# Side-chain changes in a minibinder against an LRR domain protein

The target is the disease resistance R13L4/SHOC-2-like LRR domain-containing protein from Schizophora.

Target sequence: MTLVGDGLNSPRMQGGKEESVELQSPFPDKYVLRNSRVLKVSRAQINEVPMEVFELARQELVNIVRLDGNQLMELPKDLTMLSELLNELDVTKNQISYVPTNISQFSKLSTLNLSCNLLCELPMELAGLQLLQYLDISYNRFDHLPRCIYELESLETLLAHDNQIKSIDASDMGLGGMKELHSLNLKNNDLQTVPPILGNLKNLKELELWGNPFRQPRHQILSMGTAEVLRYLRTRIPSN

Starting binder sequence: KKFRDYSPEEQADLFEDEILLLKFKIEKAIKFFRADLGLTPDGKAYNYRPPTEAQKANFGRQLREIVETFLERVS

Nothing here rests on measurement; every structure and every outcome is a computed prediction.

## Design 1

After changing leucine 14 to glutamate, the binder is predicted to show a large loss in affinity relative to the parent sequence. Leu14, in the binder's first helix, rests against target Arg215, whereas the variant has no reliable placement. A glutamate might seem a natural partner for arginine, but it may crowd too much negative charge beside the binder's Asp13, Asp17 and Glu18.

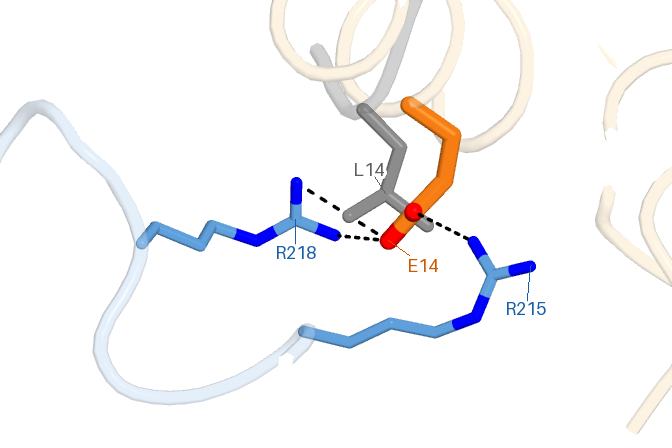
Leucine 14 to glutamate, with the old side chain gray, the new one orange, and target Arg215 and Arg218 blue. Throughout, dashed lines are the polar contacts of just the one model drawn; a bond that most other predictions lack is treated as absent in the text.

## Design 2

Leucine 21 to isoleucine comes with arginine 49 to glutamate, and the predicted effect is strongly unfavorable for binding. Binder Leu21 covers target Gly211, Asn212 and Pro213; isoleucine reaches only Pro213, and binder Lys25 and Lys28 lose contacts too. Loop residue 49 gives up a marginal contact with target Gln95. I suspect the beta-branched isoleucine fits poorly, though neither change is tested alone.

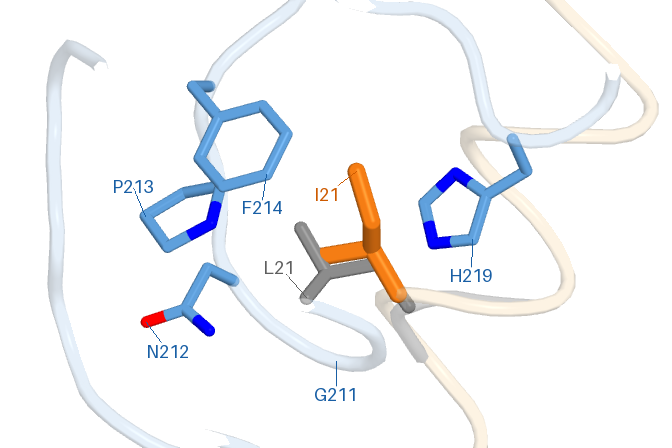
Leucine 21 to isoleucine, with target Gly211, Asn212, Pro213, Phe214 and His219.

## Design 3

Changing glutamate 18 to leucine should make binding much weaker. Glu18, on the binder's first helix, forms a salt bridge with target Arg215. Leucine cannot offer that charge pairing, which may be why the variant cannot be positioned with confidence.

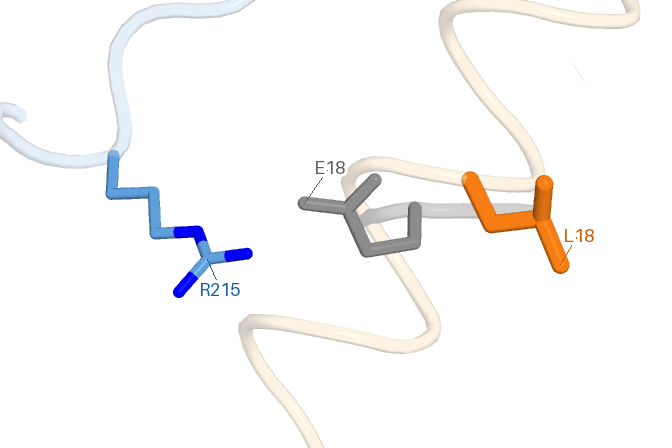
Glutamate 18 to leucine, overlaid on the parent's pose beside target Arg215.

## Design 4

The variant with lysine 2 to tryptophan and lysine 28 to glutamate is predicted to perform far worse than the parent sequence. Binder Lys2 only grazes target Arg215, but Lys28 hydrogen bonds to the backbone of target Asn163 and Asn188. No convincing complex emerges for the variant. Glutamate cannot donate those bonds, making it the likelier cause, although the tryptophan may contribute.

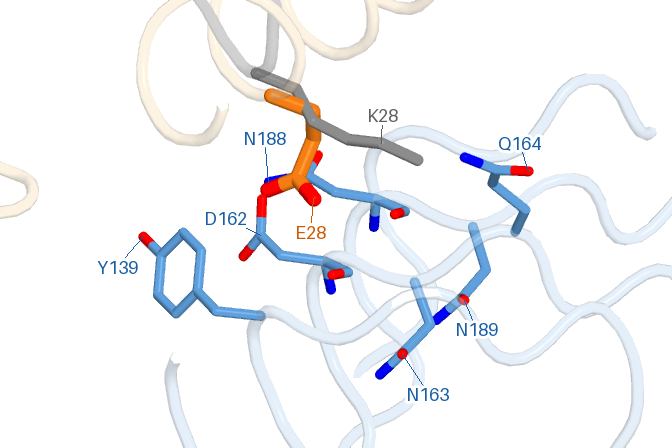
Lysine 28 to glutamate, overlaid on the parent's pose near target Asp162, Asn163 and Asn188.

## Design 5

In this binder, phenylalanine 32 to arginine plus arginine 73 to leucine sharply reduces predicted binding. Binder Phe32 lies against target Tyr139 and Asp162, while its replacement puts positive charge near target Arg141. On the binder's second helix, Arg73 hydrogen bonds with target Pro213 and Arg215; leucine merely brushes Arg215. Binder Asp13 also loses its salt bridge to target Arg218. Either change could be responsible.

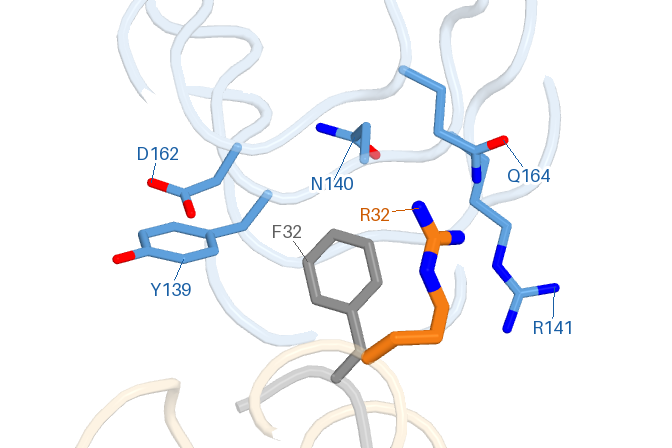
Phenylalanine 32 to arginine, with target Tyr139, Arg141 and Asp162.

## Design 6

After changing lysine 2 to glutamine, the binder is expected to match the parent sequence in affinity. Both side chains only skim target Arg215 from the binder's N-terminal loop, so the charge here seems dispensable. Lys2 is retained.

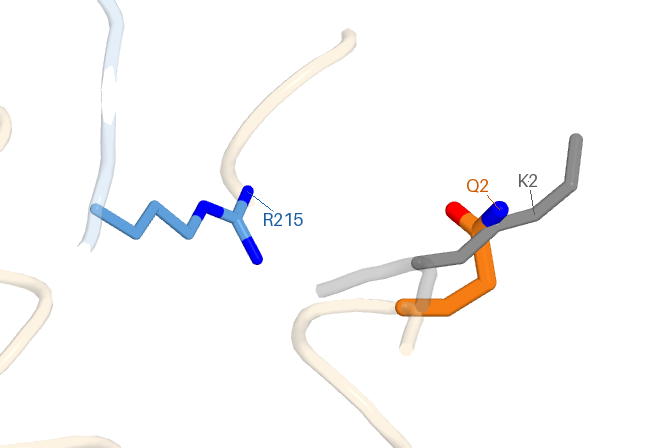
Lysine 2 to glutamine, beside target Arg215.

## Design 7

For lysine 25 to histidine, the computed effect is unfavorable for binding. Lys25, midway along the binder's first helix, makes a salt bridge with target Asp190. Histidine scarcely reaches target Asn189, Asp190 and Gly211, and is probably too short and too seldom charged to replace lysine.

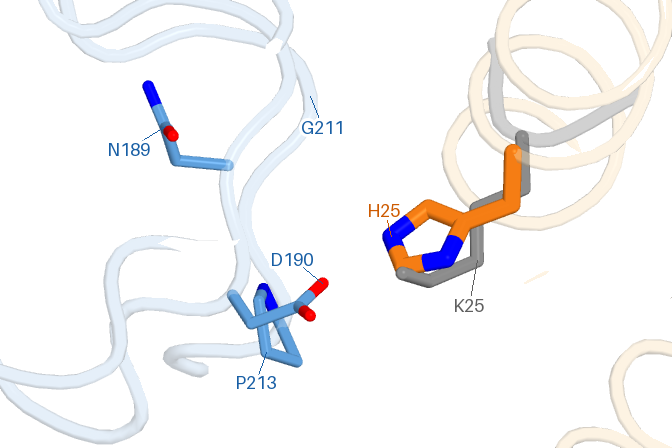
Lysine 25 to histidine, with target Asn189, Asp190, Gly211 and Pro213.

## Design 8

Changing glutamate 18 to tryptophan is expected to make binding much weaker. The parent's salt bridge to target Arg215 is no longer possible, and no dependable binding mode appears. Tryptophan can stack on arginine, but taken with the leucine result, this suggests that the position needs a negative charge.

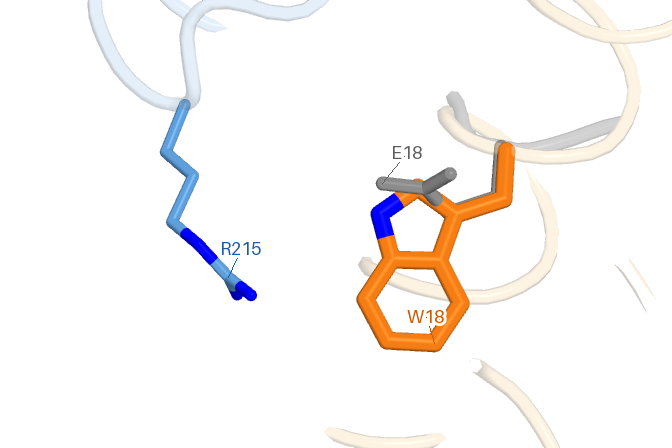
Glutamate 18 to tryptophan, beside target Arg215.

## Design 9

The variant with phenylalanine 24 to alanine and arginine 64 to glutamate is predicted to perform better than the parent sequence. Binder Phe24 sits against target Trp210 and Gly211, which alanine hardly reaches. Meanwhile, binder Lys25 gains a hydrogen bond to the backbone of target Asn189, and binder Asp17 shifts its packing from target His219 to Arg218.

Residue 64, in the binder's second helix, has no persistent target contact in either form. Removing the ring may let the first helix settle differently, but the credit cannot be assigned. Both changes enter the parent sequence.

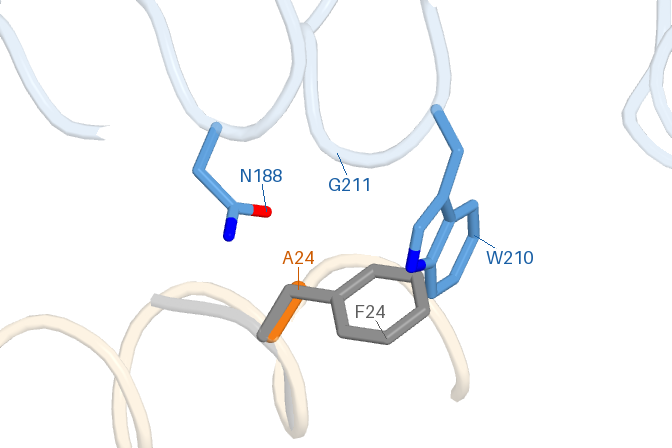
Phenylalanine 24 to alanine, with target Asn188, Trp210 and Gly211.

## Design 10

Here, lysine 28 to phenylalanine with lysine 31 to glutamine greatly reduces modelled binding. Binder Phe28 still meets target Asp162 but loses lysine's hydrogen bonds to the Asn163 and Asn188 backbone, and binder Phe32 loses its packing. Gln31 stays against target Tyr139 and adds a hydrogen bond to it, so suspicion falls mainly on position 28, again without a separate test.

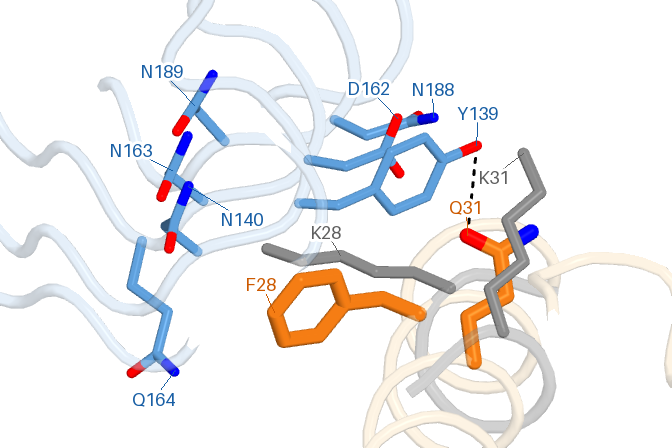
Lysine 28 to phenylalanine and lysine 31 to glutamine, near target Tyr139, Asp162, Asn163 and Asn188.

## Design 11

After changing alanine 35 to leucine, the binder is predicted to show a large gain in affinity over the parent sequence. Ala35, late in the binder's first helix, makes no lasting contact, whereas leucine reaches target Cys116 and Tyr139. Further back along the helix, Leu14 and Asp17 regain packing against target Arg215 and His219, respectively. The longer side chain probably buries a nonpolar patch that alanine leaves uncovered. Leu35 is carried forward.

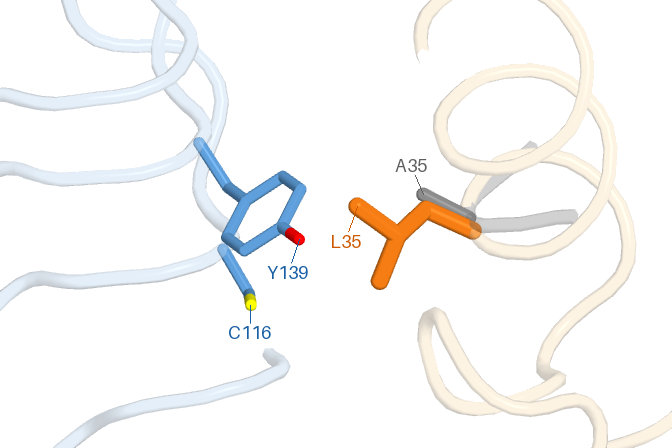
Alanine 35 to leucine, with target Cys116 and Tyr139.

## Design 12

Aspartate 13 to glutamate comes with lysine 31 to arginine, and the predicted effect is neutral for binding. Binder Glu13 keeps the salt bridge and backbone hydrogen bond to target Arg218 but loses the packing. Binder Arg31 adds a hydrogen bond to target Tyr139 and a salt bridge to Asp162. These may only repay the cost of displacing water, and neither change is kept.

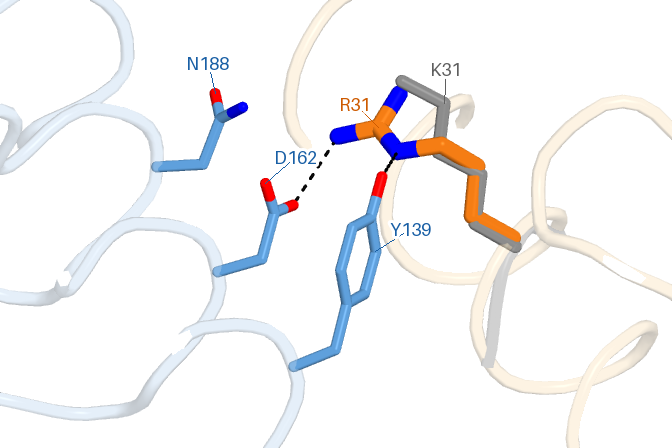
Lysine 31 to arginine, with target Tyr139, Asp162 and Asn188.

## Design 13

Changing threonine 40 to isoleucine and tyrosine 46 to tryptophan should make binding weaker. Both binder loop positions keep their target partners: Lys93 for residue 40, and Arg43, Gly69 and Lys93 for residue 46. Binder Asp36 loses its salt bridge to target Arg141, but the contacts do not clearly explain the decline.

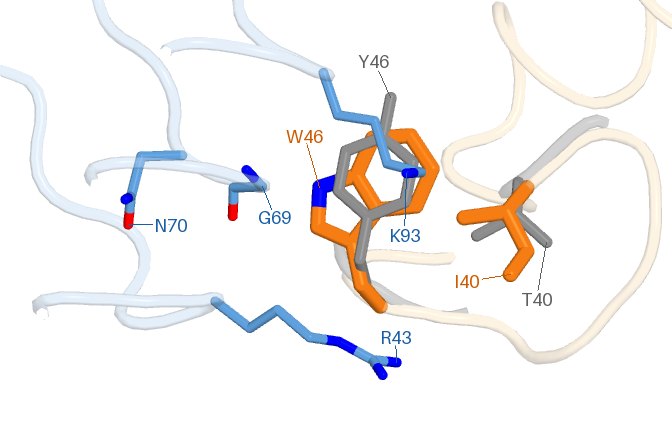
Threonine 40 to isoleucine and tyrosine 46 to tryptophan, with target Arg43, Gly69, Asn70 and Lys93.

## Design 14

The leucine 20 to lysine variant is predicted to perform on par with the parent sequence. Leu20, in the binder's first helix, leans on target His219. Lysine preserves that contact and also reaches target Trp210, its aliphatic stem presumably standing in for leucine. The parent sequence stays as it is.

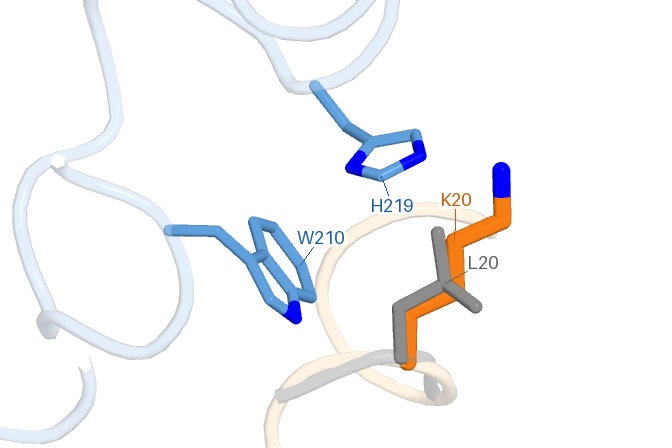
Leucine 20 to lysine, with target Trp210 and His219.

## Design 15

In this binder, tyrosine 6 to glutamate plus leucine 35 to tyrosine reduces predicted binding. Binder loop residue 6 loses its packing against target Arg215. Tyr35 keeps leucine's partners and extends to target Lys93, while binder Thr40 and Pro41 lose their contacts with target Lys93 and Tyr139. The larger ring may displace that loop, though losing Tyr6 could matter as much.

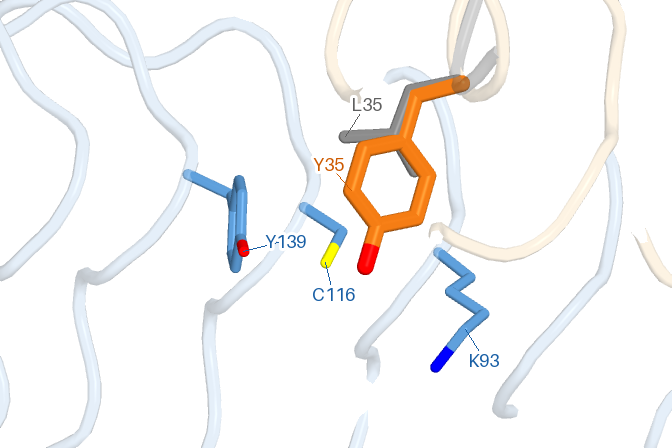
Leucine 35 to tyrosine, with target Lys93, Cys116 and Tyr139.

## Design 16

After changing aspartate 13 to glutamate alone, the binder shows about the same computed affinity as the parent sequence. The longer acid preserves every interaction with target Arg218. Binder Asp36 loses its salt bridge to target Arg141 without evident cost, which argues against that loss alone explaining design 13. Asp13 is retained.

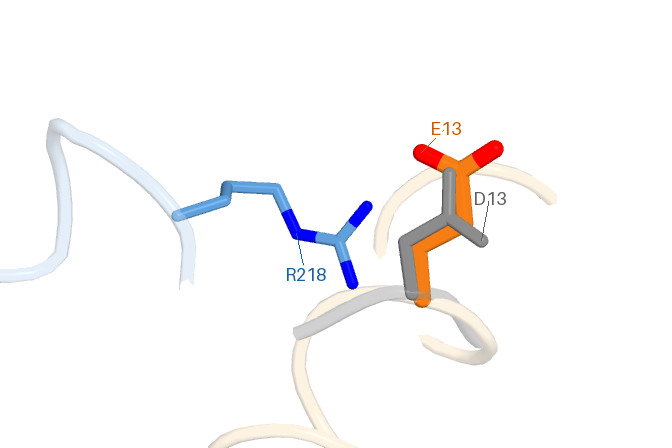
Aspartate 13 to glutamate, beside target Arg218.

## Design 17

For glutamate 18 to aspartate with alanine 24 to tyrosine, the modelled effect is neutral for binding. Binder Asp18 keeps the salt bridge to target Arg215, supporting the idea that charge matters most here. That arginine loses contacts with binder Lys1 and Leu14 but gains packing from Arg73. Tyr24 puts a ring back against target Trp210 and Gly211, with no net benefit for the pair. Neither change is kept.

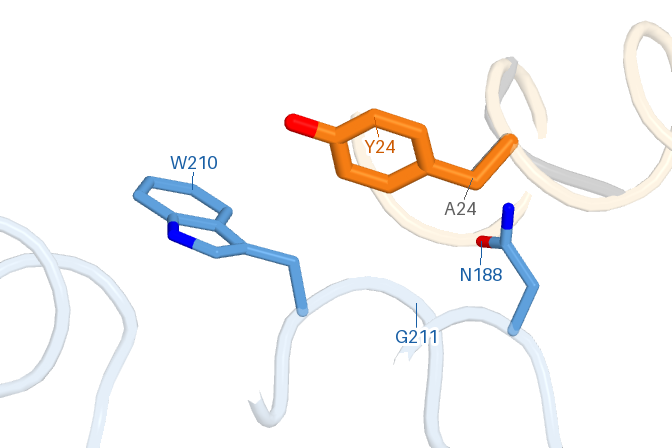
Alanine 24 to tyrosine, with target Asn188, Trp210 and Gly211.

## The final design

The best design is design 11, which combines phenylalanine 24 to alanine, alanine 35 to leucine and arginine 64 to glutamate. It is predicted to bind far better than the starting binder.

Final binder sequence: KKFRDYSPEEQADLFEDEILLLKAKIEKAIKFFRLDLGLTPDGKAYNYRPPTEAQKANFGRQLEEIVETFLERVS

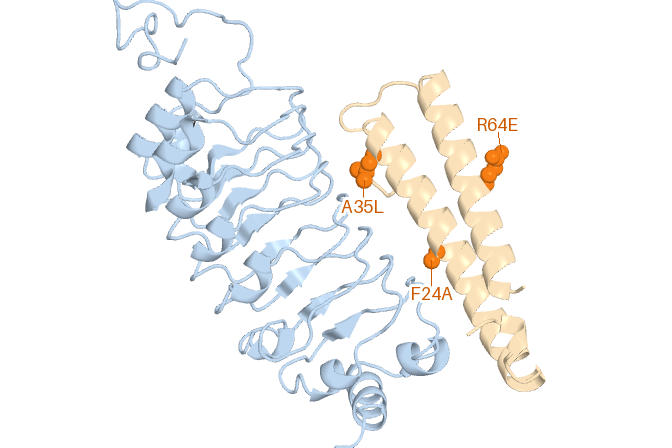
The final complex, with the target pale blue, the binder pale orange, and side chains that differ from the start as orange spheres.

## What this target wants from a binder

The predictions favor a long helix that matches the target's charges: acids at binder positions 13 and 17 for target Arg218, an acid at 18 for Arg215, and lysine at 25 for Asp190. Either acid seems acceptable at 13 and 18. Binder Lys28 appears valuable as a donor to the target backbone, although it is only ever changed alongside another residue.

For packing, the clearest preference is leucine at binder position 35, against target Cys116 and Tyr139. Paired changes also support keeping binder Leu21, Phe32 and Arg73, along with loop residues Tyr6, Thr40 and Tyr46. Binder positions 2, 20, 24 and 31 look more tolerant.

The predictions disfavor glutamate at binder position 14, hydrophobic residues at 18 and histidine at 25. With less certainty, they also argue against beta branching at 21, an acid or aromatic ring at 28, positive charge at 32 and tyrosine at 35.